# Minibinder mutants against a bacterial 4'-phosphopantetheinyl transferase superfamily protein

Target sequence: MSYARPMQPALEASPSLWRPLHETDGATVFHVDLMPDAPRETEALGWLDAAERSRRDRFLYPRPRREFTLCRAALRSLLCRELGCCNAELSFETAKFGKPFARVGGVPVPAAVNVSHTCPHCLIELAPRGRIGVDVEERSTKRSLNDYIRLLFAPEERAELEKSRGRGRIELFYRLWTLKEAAIKAAGAGLSIDPAGFEIPPGLVRGERTGVFSFPDTPEVRWRLENIGNARFAAAIARESVESADRPVRRKT

Starting binder sequence: MFSKELYKLADKFAELVKDGNVEKMKEAFREFLKNGNPFIEDEEEADELYEKIVERAKKLAKR

Co-folded model of the target and the binder:
């Protein structure tokens, strides 16, 4: 094997590109710290291939340049570990506005990835296969949420937001939006899905952590949604329920 | 802040499309890019995103 394992300095307390955040059935989520840090940024740059370094250099502003570099390096490191491949074997298709997908030795892999970031946080979701989505948001108190509520939420969801006040409204807004965005990203539809045209399952609106969801236009496709937010950020994941992955019904042990 | 900002920009474009305010749409899009979208790498990608936003804005304007 020509790939040398990165000399991970965890035992020597060196900077880390990512940390585990959450594990659920069928998916794992990792956190990437996007704060400026010269040692991590130097390590991250070493992970990027020539095309990615060229892409990095074309970003017009320093912050998105750093965020791209740190997110992509973390994604490469994670995929090398999860796939057991060398970094040199790993490549990504250039995505327009959508999700990257990976190739190993030029061959597409079934492993699914999705990335979301809101400085200083990046979340990377990984799954062995299937469609997935992740969203992370900082709960801002400096924005008028009213500008977004009509654009993003169906009537029943708007009614719940109108009943909420203060911090509770802010928490509910970002909880619902991250759930919606995770689902939209998992479906891979970009701006073609109207977020105000569907509803988050009522249990998730009331604060349950998980729920099953289908878009109105494709009721046969089921998604598992999960609120993975914490005190520092709102966040959610979505993954496609693969019916063949479900256990046979009506079996008794 | 990528995706919810795109929906807000499309809504603003819906008003501007009705009035034919191409210059204001381009100005608003340039400010959006300036605020740091980390996955827009060049003019071609930016032009494609702009057209997608205009497409959604035209649908919104028909409502």
């Amino acid at each position: 094997m020509s790939y040398a394992r990165p000399m991970q300095p965890a035992l020597e307390a060196s900077p880390s590109l990512w940390r585990p955040l959450h594990e659920t059935d069928g998916a794992t989520v990792f956190h990437v710290d996007l704060m400026p840090d010269a040692p991590r940024e130097t390590e991250a740059l070493g992970w990027l291939d020539a095309a990615e370094r060229s892409r990095r250099d074309r970003f017009l502003y320093p912050r998105p340049r750093r965020e791209f570099t740190l997110c992509r390096a973390a994604l490469r490191s994670l995929l090398c570990r999860e796939l057991g491949c060398c970094n040199a074997e790993l490549s990504f298709e250039t995505a327009k506005f959508g999700k990257p997908f990976a190739r190993v030795g030029g061959v597409p892999v079934p492993a699914a990835v999705n990335v979301s970031h809101t400085c200083p946080h990046c979340l990377i979701e990984l799954a062995p296969r299937g469609r997935i989505g992740v969203d992370v948001e900082e709960r801002s108190t400096k924005r008028s949420l009213n500008d977004y509520i009509r654009l993003l939420f169906a009537p029943e969801e708007r009614a719940e937001l109108e009943k909420s006040r203060g911090r509770g409204r802010i928490e509910l807004f970002y909880r619902l939006w991250t759930l919606k965005e995770a689902a939209i990203k998992a479906a891979g539809a970009g701006l073609s899905i109207d977020p105000a045209g569907f509803e988050i399952p009522p249990g998730l609106v009331r604060g349950e952590r998980t729920g099953v969801f289908s878009f109105p236009d494709t009721p046969e496709v089921r998604w598992r949604l999960e609120n993975i937010g914490n005190a520092r950020f709102a966040a959610a994941i979505a993954r496609e329920s693969v019916e063949s992955a479900d256990r046979p019904v009506r079996r008794k042990t | 802040m990528f995706s919810k900002e795109l929906y807000k920009l499309a809504d603003k474009f819906a008003e501007l499309v009705k009035d034919g305010n191409v210059e204001k749409m381009k100005e608003a899009f340039r400010e959006f890019l300036k605020n740091g979208n980390p996955f827009i790498e060049d003019e071609e990608e930016a032009d494609e995103l702009y057209e997608k936003i205009v497409e959604r804005a035209k649908k919104l304007a028909k409502r």

All structures were predicted, and all effects on binding were computed from them rather than measured.

## The binder's loop and helix 3

The N37F/F39M substitutions were predicted to be about neutral for affinity. Binder position 37, in the loop, had no steady target contact with either side chain. F39 had rested against target F68 and H117, with a backbone hydrogen bond to R55, whereas M39 lay against F59 and F68. One set of contacts seemed to offset the other, and the starting design remained the parent sequence.

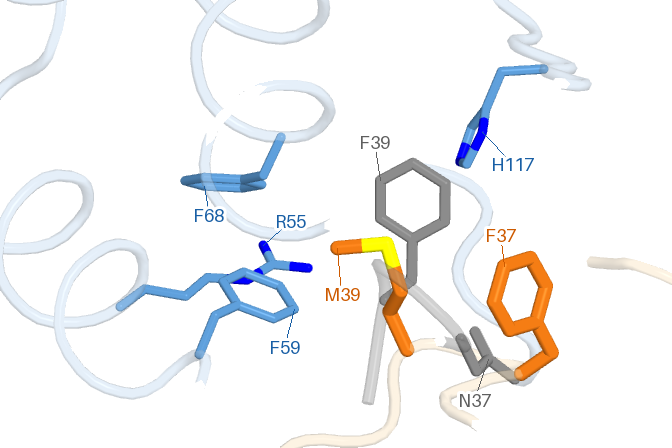
F39M and N37F with target R55, F59, F68 and H117; old side chains are gray, new ones orange and target residues blue. Only one of the repeated predictions is pictured each time, with dashes for its possible hydrogen bonds; a bond that most other predictions lack is treated as absent in the text.

The modelled interface after E5D/P38G/R56M was about as stable as before. In helix 1, D5 preserved the glutamate's salt bridge to target R143 and hydrogen bond to Y148, while G38 gave up the proline's contacts with P64 and H117. In helix 3, M56 traded a salt bridge to target D194 and a hydrogen bond to the L191 backbone for nonpolar contact with L191. None of these mutations was kept at this stage.

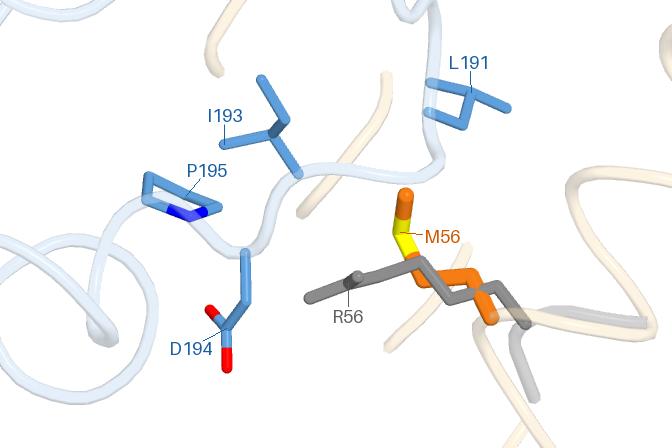
R56M with target L191, I193, D194 and P195.

With L60Y, predicted binding went up sharply. L60 in helix 3 had made no steady contact, but the longer tyrosine reached target L151, probably covering exposed hydrophobic surface with its ring. Binder R56 also gained a hydrogen bond to the target's S192 backbone, although contacts with target Y61 and F97 were lost elsewhere. This mutant became the parent sequence.

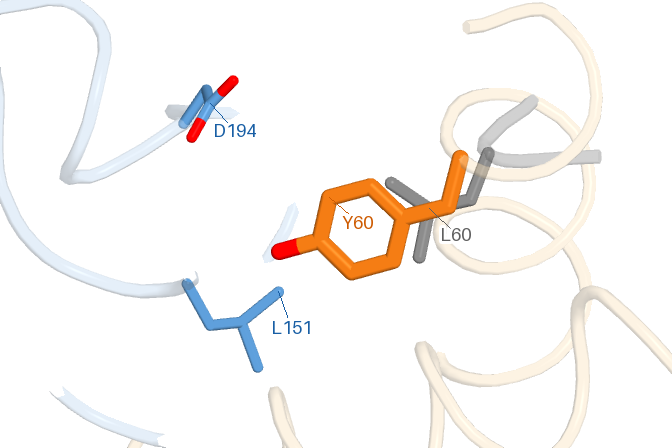
L60Y with target L151 and D194.

## Helix 1 and the adjoining binder surface

For K4M/F39W, computed binding improved. K4 had formed a salt bridge with target E137, but it also sat near the like-charged R143 and among aromatic rings. M4 put an uncharged chain against target Y148, L152, F173 and W177, which plausibly suited that pocket better. In the loop, W39 lay against target E67, F68, C71 and H117 and hydrogen-bonded to H117. Both mutations were carried forward, with their separate contributions unknown.

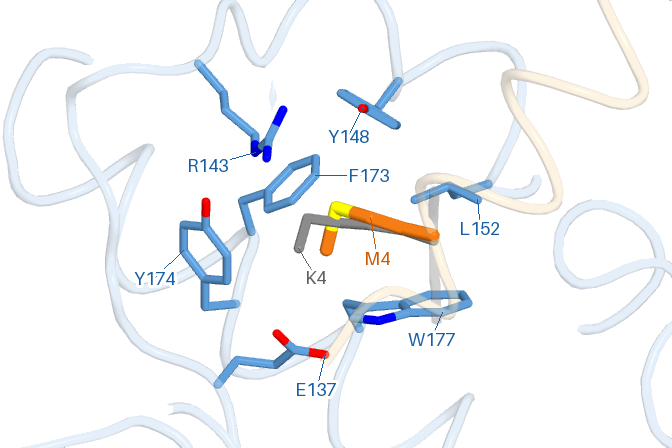
K4M with target E137, R143, Y148, L152, F173, Y174 and W177.

The M4R/L6V/W39D substitutions greatly reduced predicted affinity and were dropped. R4 restored the salt bridge to target E137 but again placed a positive charge beside R143. V6 still touched target L191, as the leucine had. D39 retained a hydrogen bond to target H117 but lost the indole's broad contact with E67, F68 and C71. Charge at positions 4 and 39 was a likely cause, though no mutation was tested alone.

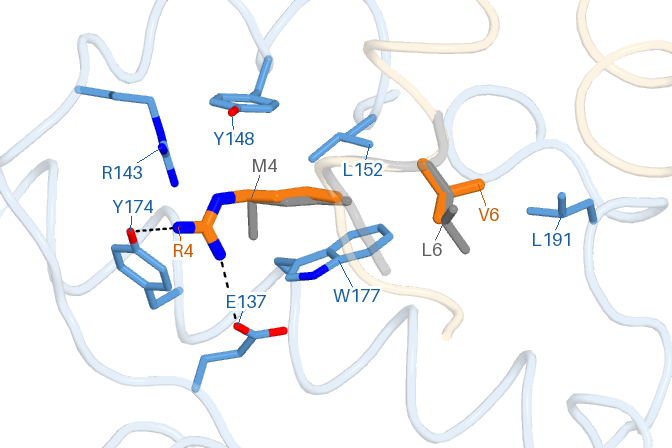
M4R and L6V with target E137, R143, Y148, L152, Y174, W177 and L191.

After E5S/L6Q/Y60T, the predicted interface was far less stable, and the binder could not be placed reliably. In the parent sequence, which was retained, E5 had paired with target R143, L6 had touched L191 and Y60 had covered L151. Removing a charge, a hydrophobic chain and a ring together may have weakened too many attachment points.

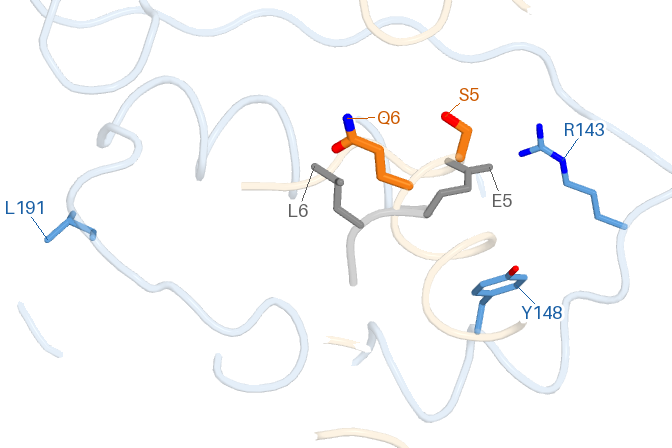
E5S and L6Q with target R143, Y148 and L191.

Predicted binding rose with K8M/E41T. K8 had formed a salt bridge with target D147 and touched Y148, whereas M8 lay along D147, Y148 and L151. In the loop, T41 stayed against target R55 and F59 without the glutamate's salt bridge to R55 or backbone hydrogen bond to R58. These salt bridges were apparently dispensable, perhaps because exposed ion pairs compete with water. Both mutations joined the parent sequence.

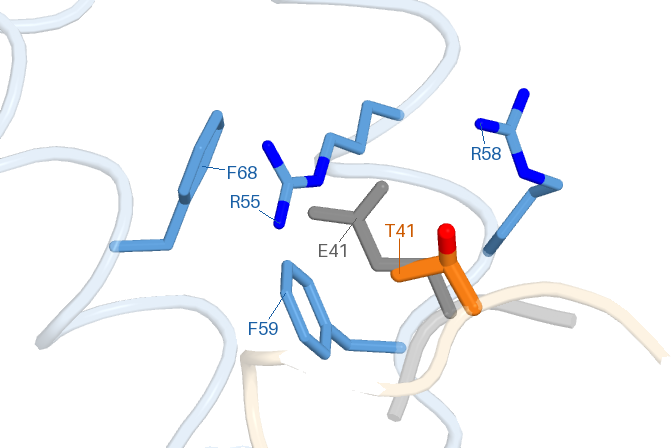
E41T with target R55, R58, F59 and F68.

In the case of L6Y/K34P/Y60Q, computed binding deteriorated. Y6 kept contact with target L191, and P34 lost only a marginal approach to Y61, though proline can disturb a helix such as helix 2. Q60 merely grazed target L151, and binder R56 lost its hydrogen bond to the S192 backbone. This largely undid what L60Y had added, making position 60 a reasonable suspect. The mutant was set aside.

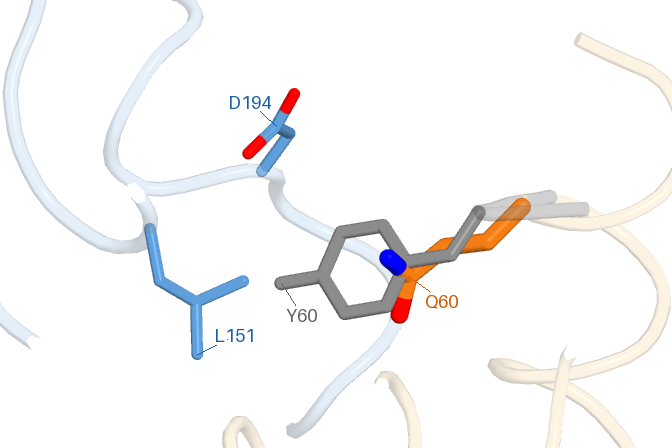
Y60Q with target L151 and D194.

## Side chains facing target W177 and F97

The Y7W substitution was expected to leave affinity about unchanged. Y7 in helix 1 had nestled among target L152, W177, L191 and P195, hydrogen-bonding to the backbone of G190 and I193. W7 kept those nonpolar contacts and the I193 bond, reached I184 and lost the G190 bond. The pocket seemed to accept either ring bearing a hydrogen-bond donor, and tyrosine stayed.

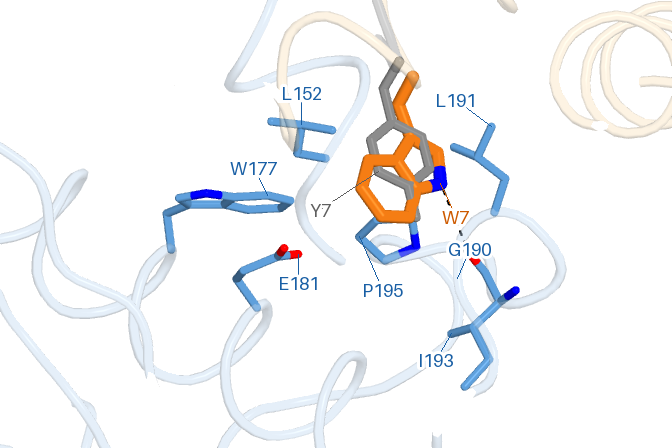
Y7W with target L152, W177, E181, G190, L191, I193 and P195.

The interface after K52L was modelled as roughly as stable as the parent's. K52 in helix 3 had only brushed target F97 and L191, and leucine settled against F97. That hydrophobic contact was perhaps too peripheral to matter, and the mutation was not adopted.

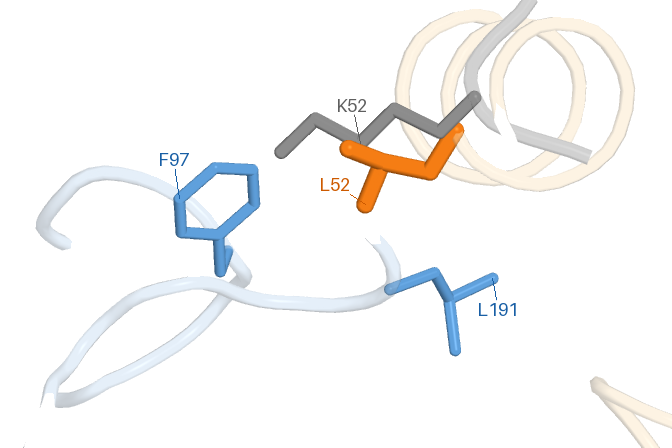
K52L with target F97 and L191.

With M4V, predicted binding went down. Valine still touched target Y148, L152 and W177 but no longer reached R143 or F173. Since this was a single mutation, it suggested that position 4 needed length as well as hydrophobicity. Valine's branching is also less suited to a helix. Methionine was retained.

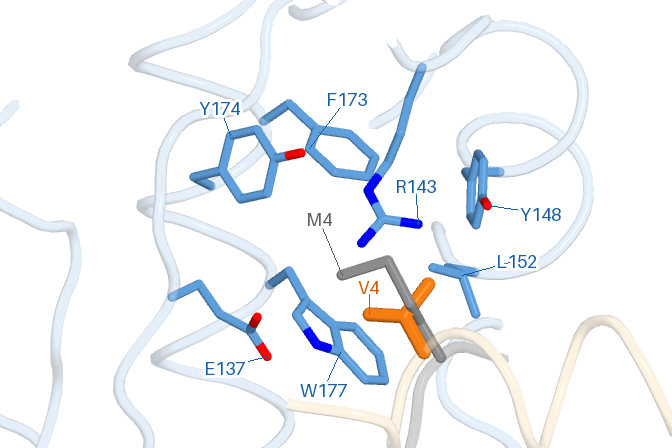
M4V with target E137, R143, Y148, L152, F173, Y174 and W177.

For Y7Q, computed binding deteriorated severely. Glutamine remained near target L152, L191 and P195 but lost W177 and the hydrogen bonds to the G190 and I193 backbone. The binder shifted, and its R56 let go of target S192 and D194. Set beside the tolerated tryptophan, this implied that a large ring at position 7 held the binder in register. The parent sequence was unchanged.

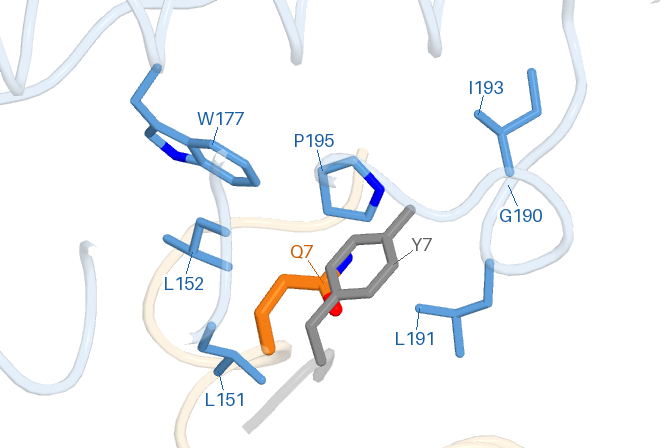
Y7Q with target L151, L152, W177, G190, L191, I193 and P195.

## The binder's N-terminus, loop and flanking helices

The F2A/E5D/P38G substitutions enhanced predicted affinity and were carried forward. F2 had lacked a steady contact, and A2 only skimmed target E137 and R143. D5 maintained the links to target R143 and Y148, and G38 lightly touched F59 and P64. Elsewhere, binder M4 gained target Y174, while W39 gained P64 and a hydrogen bond to E67, so the neighbours may have seated better. E5D and P38G had been neutral alongside R56M on an earlier parent, leaving the source of the gain unclear.

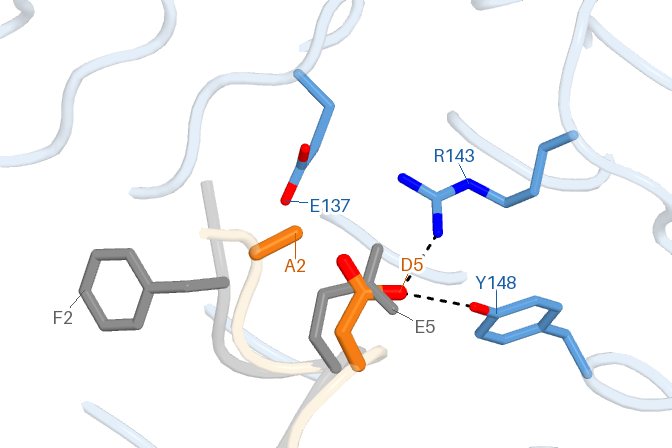
E5D and F2A with target E137, R143 and Y148.

The modelled interface after D11N/E43Q/I53L was much less stable, and the mutant was discarded. N11 touched target L151 as the aspartate had, position 43 stayed away from the target, and L53 lost only a faint contact with L191. Yet the binder moved, its W39 losing target P64 and the E67 hydrogen bond, and its R56 losing the S192 bond. The mutated residues' own contacts did not explain so large an effect.

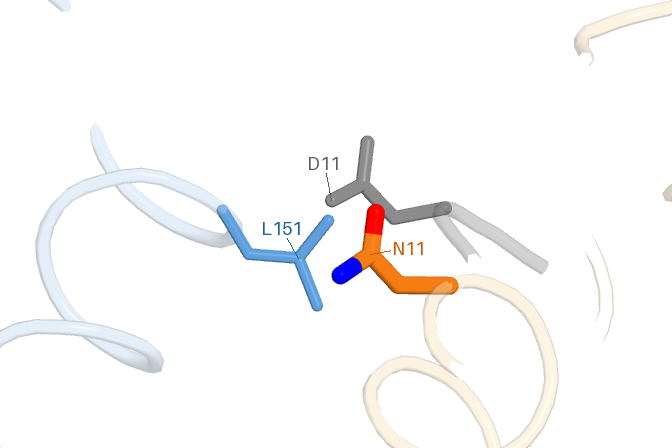
D11N with target L151.

Predicted binding stayed put with Y7W/D11N/N37D. W7 again added target I184 and gave up the G190 hydrogen bond, N11 remained on L151, and D37 was as marginal to P64 and H117 as the asparagine. D11N was tolerated here, so it was unlikely to account for the previous mutant by itself. None of these mutations was kept.

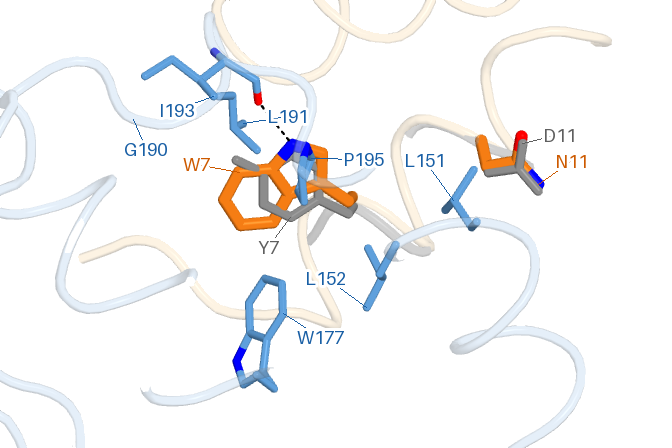
Y7W and D11N with target L151, L152, W177, G190, L191, I193 and P195.

For A2R/Y7F/R56Q, computed binding fell steeply. R2 formed salt bridges with target D135 and E137, but in a shifted complex where binder M4 had left Y148 and F173. F7, lacking the hydroxyl, made no hydrogen bonds to the target backbone and lost L152 and W177. Q56 had no steady contact where arginine had held target L191, S192 and D194. The new salt bridges apparently could not offset these losses, and the mutant was not adopted.

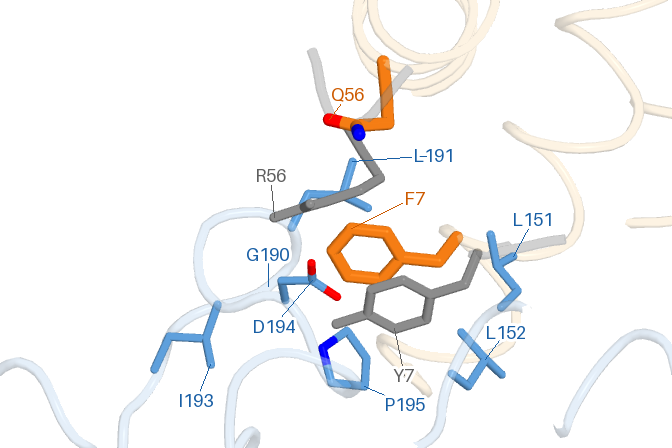
Y7F and R56Q with target L151, L152, G190, L191, I193, D194 and P195.

The L6D/Y7W substitutions strongly reduced predicted affinity and were rejected. D6 scarcely reached target L191, and W7 stayed in its pocket without hydrogen bonds to the backbone. As the binder shifted, its S3 lost a hydrogen bond to target E181 and its M4 lost R143 and Y148. Y7W had been neutral twice, so the likelier cause was a carboxylate facing the hydrophobic L191.

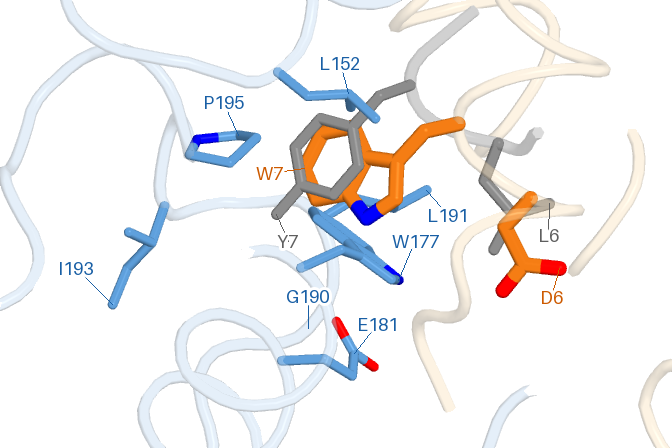
Y7W and L6D with target L152, W177, E181, G190, L191, I193 and P195.

After T41W/R56Y, the predicted interface was far less stable, with no dependable binding arrangement. T41 had fitted against target R58 and F59, and R56 had hydrogen-bonded to the L191 and S192 backbone. Either ring might have been too bulky, but no new contacts were available to show this. The parent sequence was retained.

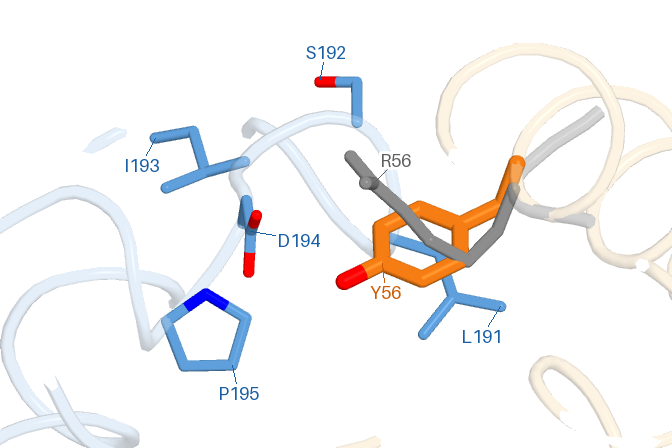
R56Y laid onto the parent's pose, with target L191, S192, I193, D194 and P195.

## The interface as a whole

The best design carried F2A/K4M/E5D/K8M/P38G/F39W/E41T/L60Y. It had a confidently modelled interface and was predicted to bind far better than the start.

Final binder sequence: MASMDLYMLADKFAELVKDGNVEKMKEAFREFLKNGNGWITDEEEADELYEKIVERAKKYAKR

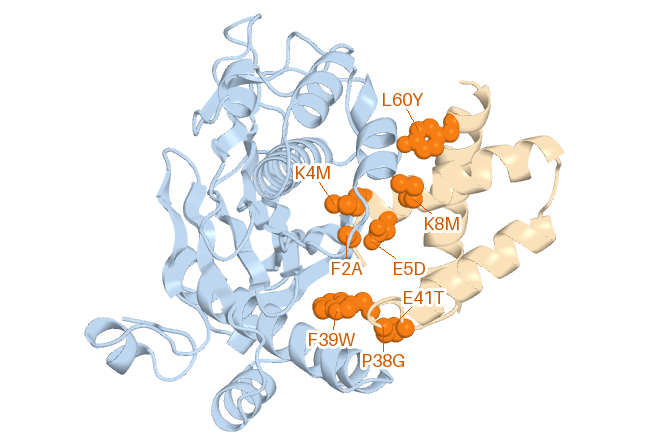
The final complex, with the target pale blue, the binder pale orange and side chains that differ from the start as orange spheres.

The predictions favored a helix 1 that filled the target's hydrophobic pockets. Single mutations supported a long nonpolar chain at binder position 4, against target Y148, F173 and W177, and a ring with a hydrogen-bond donor at position 7, among L152, W177, L191 and P195. They also supported tyrosine at position 60 in helix 3, covering target L151.

Combined mutations suggested, less firmly, a hydrophobic residue at binder position 6 for target L191, methionine at 8 for Y148 and L151, tryptophan at 39 for F68 and H117, and a compact residue at 41. An acid at position 5 consistently paired with target R143. Arginine at 56 engaged the target backbone at L191 and S192, although methionine had been tolerated in an early mutant.

The predictions argued against a short side chain at position 4, against losing the rings at 7 or 60, and probably against charge at 4, 6 or 39. Added salt bridges did not rescue mutants that had lost nonpolar contacts.